Mutating a minibinder against a NUDIX domain-containing protein

The binder covers a varied surface on a NUDIX domain-containing protein from Actinomycetota: a cluster of acidic side chains, several lysines and an aromatic patch. Nothing here was measured in an experiment; both the structures and the effects on binding are computed predictions.

Target sequence: MPLRSSGLMPFRLADGLEVLIAHPGGPFWARKDEDAWSLVKGVGDPEETDKETARREFTEETGWAVDDDGWHPLGETTLKSGKRIVAWAVEADFDPDSLQPGHFEMEWKGRQMTFPEIDRVEWFEPDEAIRRLNPAQGVFVERLLEMLTTDTKIPKGNDL

The 93-residue starting binder: QELTEDQRIRRRFRRLAEFQGDFAEGELERVERTIGPDGTRAEVRPDVSDEEYARLRARKEALRRLIRKYEALMQFIDNAESAEDFEGFLLDL

Each round mutates the parent, the best design so far. Mutated residues belong to the binder, and the residues they touch belong to the target.

1. What follows from Arg11 to His, Phe23 to Met, Ile67 to Arg and Leu91 to Ile? Arg11 forms salt bridges with Asp45 and Glu60, Phe23 lies against Trp29, Lys32, Asp35 and Ala36, and the other two graze Ser81 and Trp108. Predicted affinity falls sharply, so the parent stays. No reliable pose emerges, but lost charge pairing and aromatic packing are plausible causes.

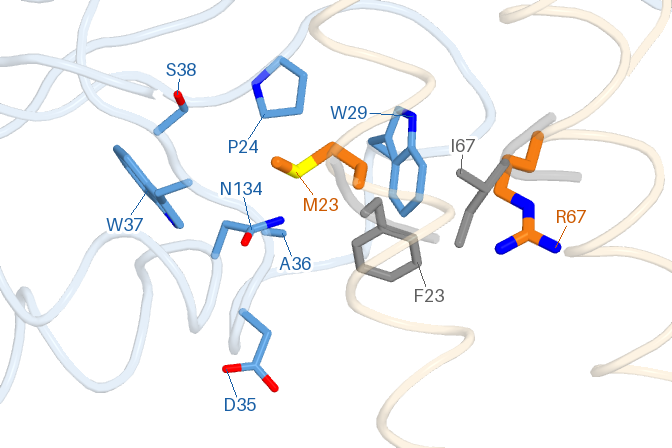
Phe23 to Met and Ile67 to Arg, with target Trp29, Asp35 and Ala36; old side chains are gray, new ones orange and target residues blue. Each close-up shows one of several predicted models, with close polar atoms joined by dashes; some don't hold up in repeat predictions, and the text doesn't count them.

2. How do Phe19 to Glu, Phe23 to Tyr, Arg30 to His and Leu93 to Val fare? Phe19 rests on Pro24 and Ser38, Phe23 covers the Trp29 patch, Arg30 pairs with Asp35, and Leu93 brushes Phe28. The predicted effect is strongly negative. The binder cannot be placed with confidence; burying a charge at position 19 may contribute.

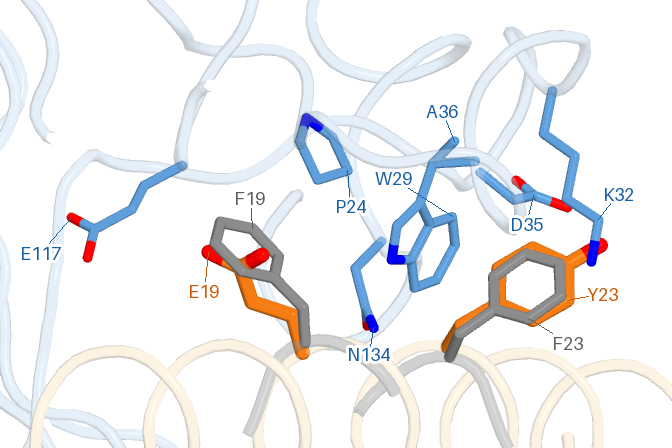
Phe23 to Tyr and Phe19 to Glu, with target Pro24, Trp29 and Asp35.

3. What about Arg11 to Trp with Asp22 to Ser? Arg11 pairs with target acids, and Asp22 with Lys41 and Lys83. Computed binding goes far down, leaving no dependable pose. Both mutations remove a charge that complements the target, which probably matters.

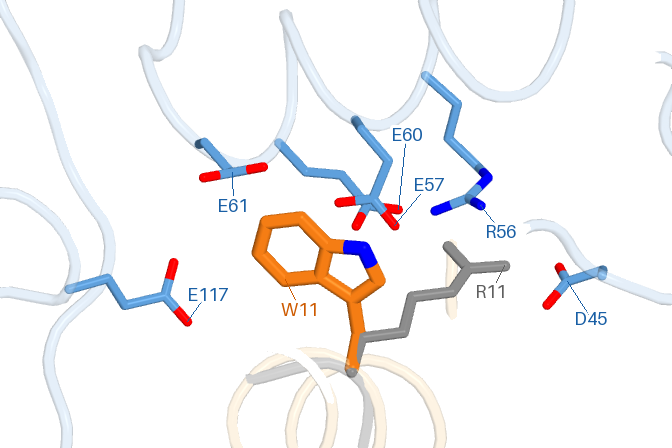
Arg11 to Trp, laid onto the parent's pose, with target Asp45, Arg56 and Glu60.

4. Gln20 lies on Phe28 and Trp29, while Glu25 touches Leu79 and hydrogen-bonds to Ser81, so what do Gln20 to Glu and Glu25 to Leu do? They are predicted to weaken binding greatly. The new contacts are uncertain, but leucine's side chain cannot hydrogen-bond, and a charge may sit poorly against the rings.

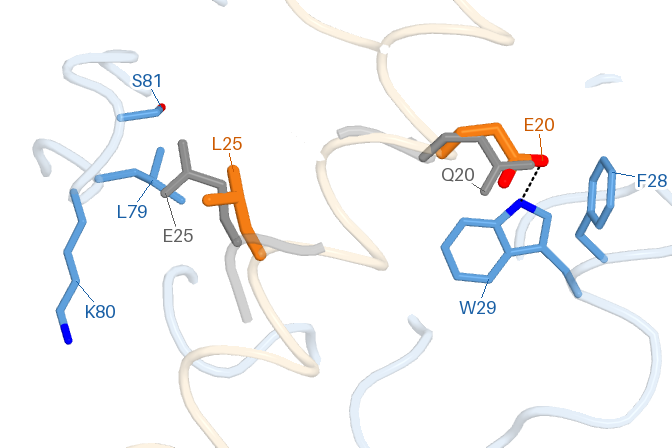
Glu25 to Leu and Gln20 to Glu, with target Phe28, Trp29, Leu79 and Ser81.

5. What comes of Arg11 to Asn and Arg12 to Ile? Arg11 bridges to Asp45 and Glu60; Arg12 pairs with Glu117 and leans on Phe104. Predicted affinity falls steeply. No pose is trustworthy, perhaps because the acidic cluster loses positive partners.

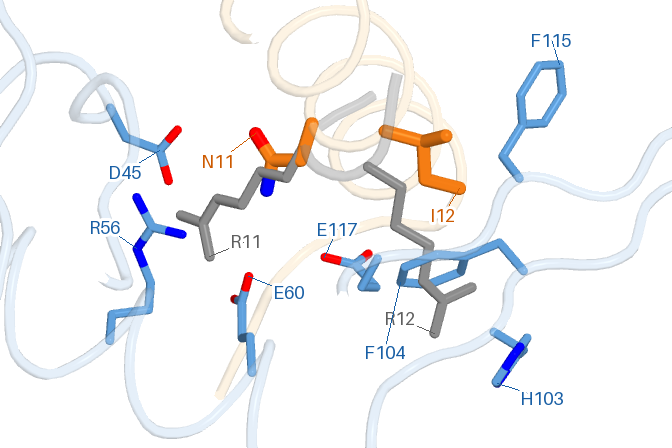
Arg12 to Ile and Arg11 to Asn, with target Asp45, Glu60, Phe104 and Glu117.

6. How does the parent respond to Arg14 to Lys, Arg15 to Gln, Leu91 to Phe and Leu93 to Phe? Arg14 meets Val43 and Asp45, Arg15 bridges to Glu57, Glu60 and Glu117, and the leucines hardly reach the target. Computed binding goes down sharply, with no clear placement. Neutralizing position 15 is a likely cause, though it is not tested alone.

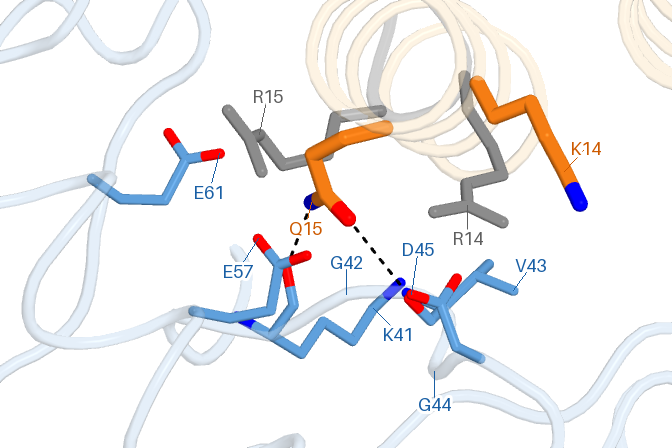
Arg15 to Gln and Arg14 to Lys, with target Val43, Asp45 and Glu57.

7. What happens with Glu29 to Lys and Leu90 to Phe? Glu29 skims Pro135, and Leu90 sits against Trp108. The predicted effect is negative. Lys29 now rests on Pro135 and hydrogen-bonds to its backbone, while Phe90 meets Met106 instead of Trp108. These contacts do not readily explain the decline.

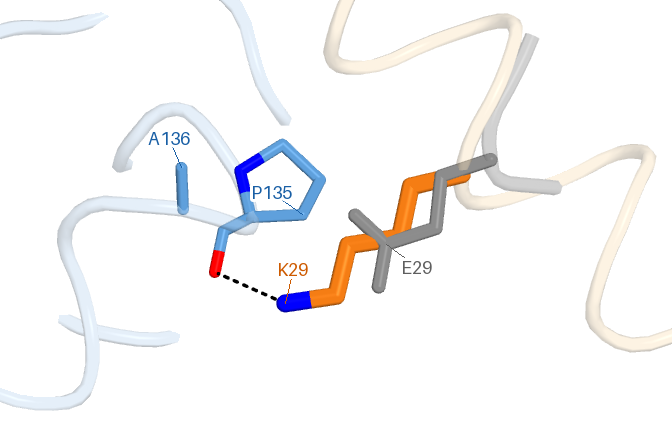
Glu29 to Lys, with target Pro135 and Ala136.

8. And if Glu29 to Lys, beside Pro135, accompanies Arg11 to Gln, which replaces a partner of Asp45 and Glu60? The pair is predicted to weaken binding severely, and no convincing pose results. Every variant lacking Arg11 has fared this way, suggesting that its long, charged side chain matters, although it never changes alone.

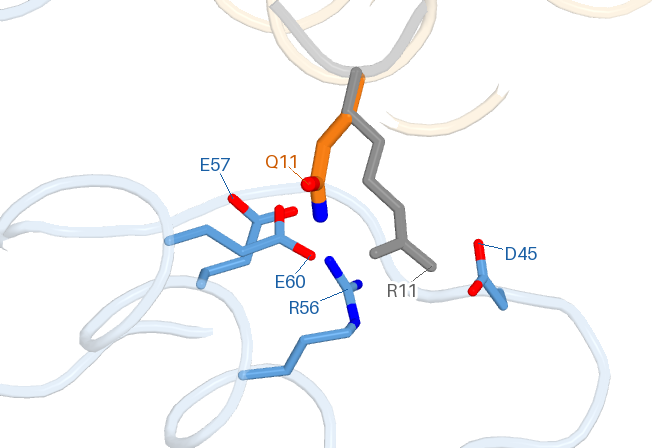
Arg11 to Gln, laid onto the parent's pose, with target Asp45 and Glu60.

9. What is the effect of Arg15 to Lys and Gln20 to Leu? Arg15 sits among glutamates, and Gln20 against Phe28 and Trp29. Predicted affinity falls. Lys15 keeps the salt bridges, but Leu20 makes no lasting contact, and the pose shifts, costing binder Arg11 and Arg12 some packing. Preserving charge may not be enough to preserve the fit.

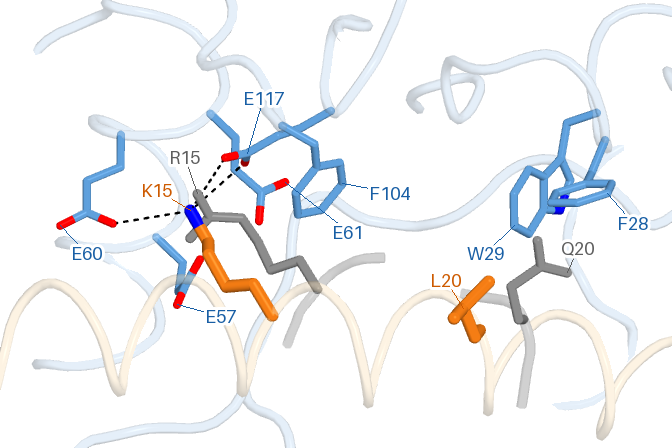
Arg15 to Lys and Gln20 to Leu, with target Phe28, Trp29, Glu57, Glu60 and Glu117.

10. Where do Phe19 to Ile and Ile67 to Arg lead? Phe19 contacts Pro24 and Ser38, while Ile67 just reaches Ser81. Computed binding goes down a long way, and the starting design remains the parent. Without a reliable pose, either the missing ring or a new positive charge near target lysines could be responsible.

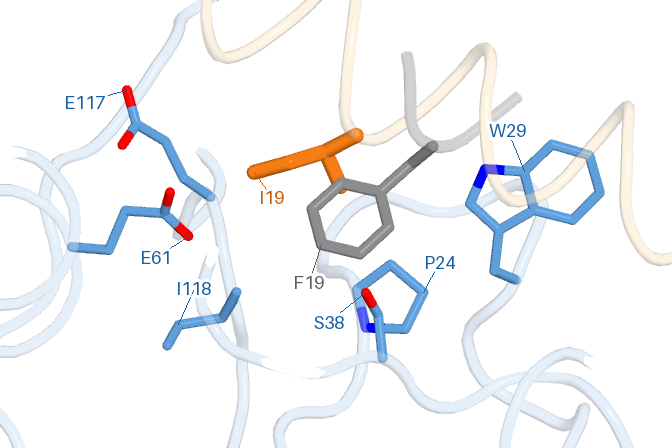
Phe19 to Ile, with target Pro24, Trp29 and Ser38.

11. What do Phe19 to Tyr and Gly26 to Tyr change? Phe19 lies on Pro24 and Ser38, and Gly26 scarcely touches Pro135. Predicted affinity rises, and this variant becomes the parent. In a shifted pose, Tyr19 hydrogen-bonds to the backbone of Gly25 and nestles among Phe28, Trp29, Phe104 and Phe115. Tyr26 covers Trp29, Lys32, Asp35 and Ala36, while binder Arg11 and Arg33 gain salt bridges to Glu48 and Asp35, respectively. Broader aromatic packing with a polar anchor probably helps, but the two mutations cannot be credited separately.

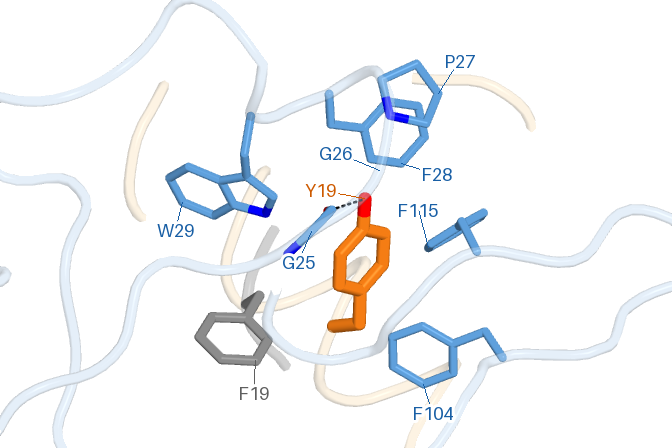
Phe19 to Tyr, with target Gly25, Phe28, Trp29, Phe104 and Phe115.

12. How does this parent take Arg11 to Trp, Arg14 to Lys, Asp22 to Ser and Glu71 to Asp? Both arginines pair with Asp45, Arg11 also with Glu48 and Glu60, and Asp22 with Lys41 and Lys83; Glu71 grazes Leu3 and Ser81. The predicted effect is heavily negative, with no secure pose. As in round 3, lost salt bridges are the likely reason.

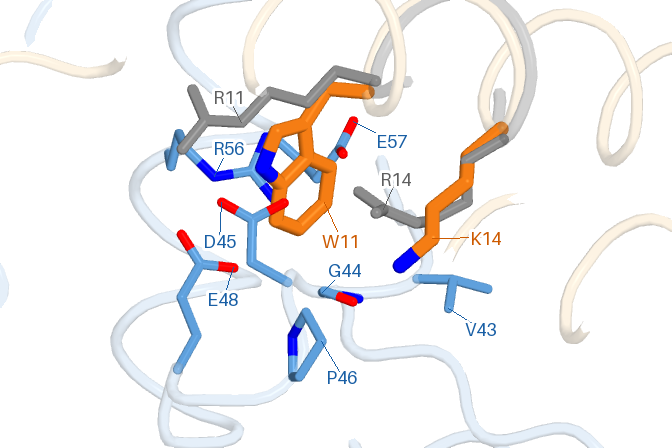
Arg11 to Trp and Arg14 to Lys, laid onto the parent's pose, with target Val43, Asp45 and Glu48.

13. What results from Arg15 to Met, Glu18 to Ser, Tyr19 to Trp and Asp22 to Gln? Arg15 engages the glutamates, Glu18 and Asp22 share Lys41 and Lys83, and Tyr19 occupies the aromatic patch. Predicted affinity falls drastically. The placement is unresolved, but removing three paired charges and the tyrosine hydroxyl could account for the loss.

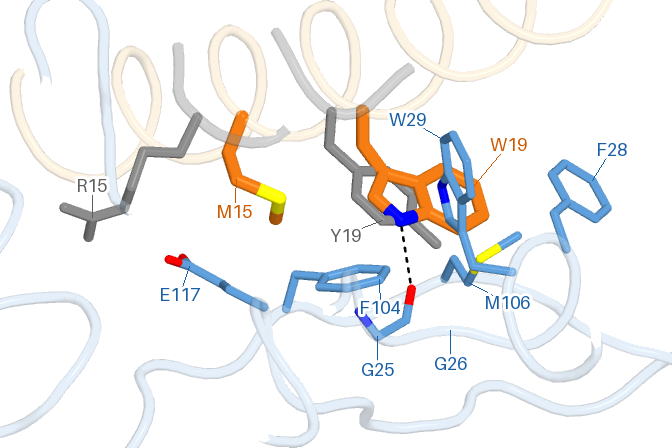
Tyr19 to Trp and Arg15 to Met, with target Gly25, Trp29, Phe104 and Glu117.

14. What about Arg68 to Pro and Asp78 to His, in the second helix? Arg68 has no consistent target partner, and Asp78 touches Pro46. Computed binding is essentially unchanged, so the parent stays. His78 reaches Leu3 as well as Pro46, and Pro68 remains unengaged. Proline usually strains a helix, yet no net penalty appears here.

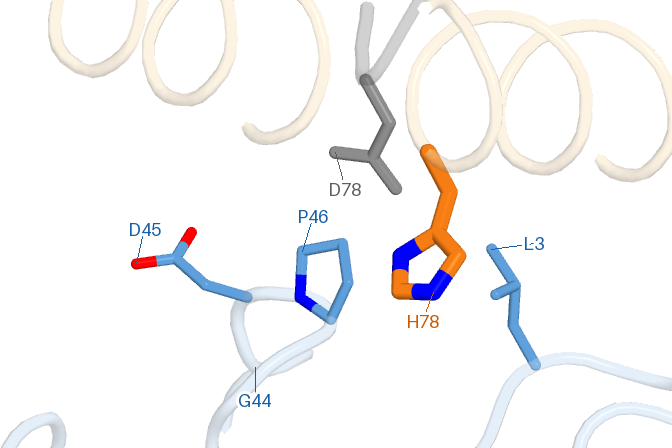
Asp78 to His, with target Leu3 and Pro46.

15. How do Gln20 to Leu and Glu71 to Leu compare with the parent? Gln20 now only brushes Phe28, as Glu71 does Leu3 and Ser81. The predicted effect is about neutral, and neither mutation is kept. Leu20 settles on Phe28, and Leu71 on Leu3 and Lys83. Binder Arg15 and Tyr19 lose contact with Phe104 and Phe115, respectively, which may offset those gains.

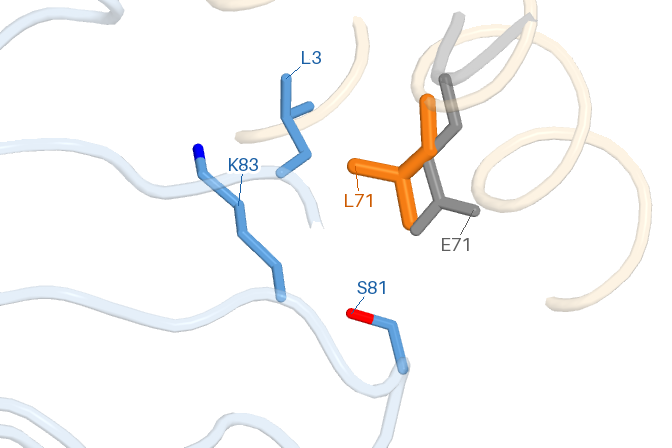
Glu71 to Leu, with target Leu3, Ser81 and Lys83.

16. What follows from Arg33 to Lys, Ile67 to Ala, Glu71 to Leu and Met74 to Leu? Arg33 pairs with Asp35, Ile67 and Glu71 skim Ser81, and Met74 lies on Leu3 and Val43. The set is predicted to strengthen binding and is carried forward. Lys33 bridges to both Glu34 and Asp35, Leu71 presses on Gly82 and Lys83, Leu74 keeps Leu3, and Ala67 still grazes Ser81. Added charge pairing and nonpolar packing may act together; Leu71 brought no net gain alongside Leu20 in round 15.

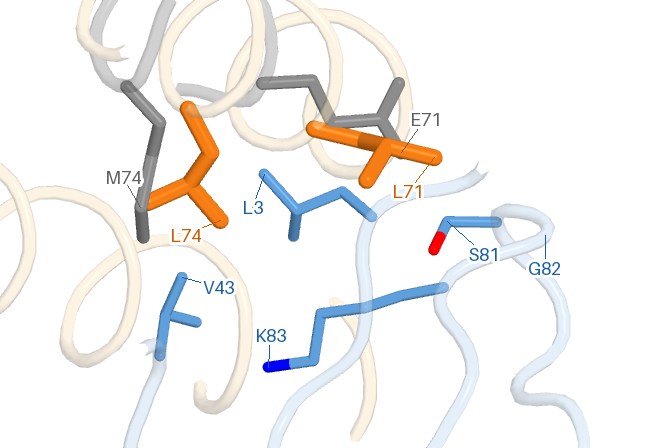
Glu71 to Leu and Met74 to Leu, with target Leu3, Val43, Gly82 and Lys83.

The best design combines the mutations of rounds 11 and 16, and its predicted binding is far stronger than that of the start: QELTEDQRIRRRFRRLAEYQGDFAEYELERVEKTIGPDGTRAEVRPDVSDEEYARLRARKEALRRLARKYLALLQFIDNAESAEDFEGFLLDL

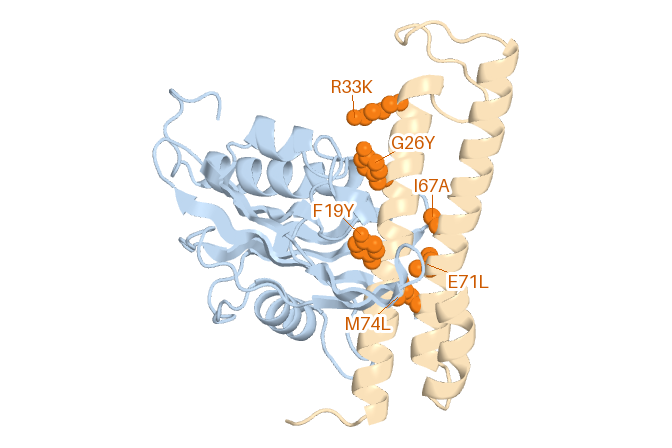
The whole final complex, with the target pale blue, the binder pale orange and side chains that differ from the start as orange spheres.

What does this target want from a binder? The predictions favor a first helix that matches each region it crosses. Arginines at binder positions 11, 14 and 15 face the target's acidic cluster of Asp45, Glu48, Glu60 and Glu117. Acids at 18 and 22 meet target Lys41 and Lys83, glutamates at 25, 29 and 32 engage the target loop around Lys80, and positive side chains at 30 and 33 pair with target Glu34 and Asp35.

They also favor binder rings Tyr19, Phe23 and Tyr26 around target Trp29, with second-helix leucines at 71 and 74 against target Lys83 and Leu3. They disfavor neutralizing positions 11, 15, 18 or 22, or giving up the ring at 19. Because the mutations always come in groups, the preference at any single position remains an inference.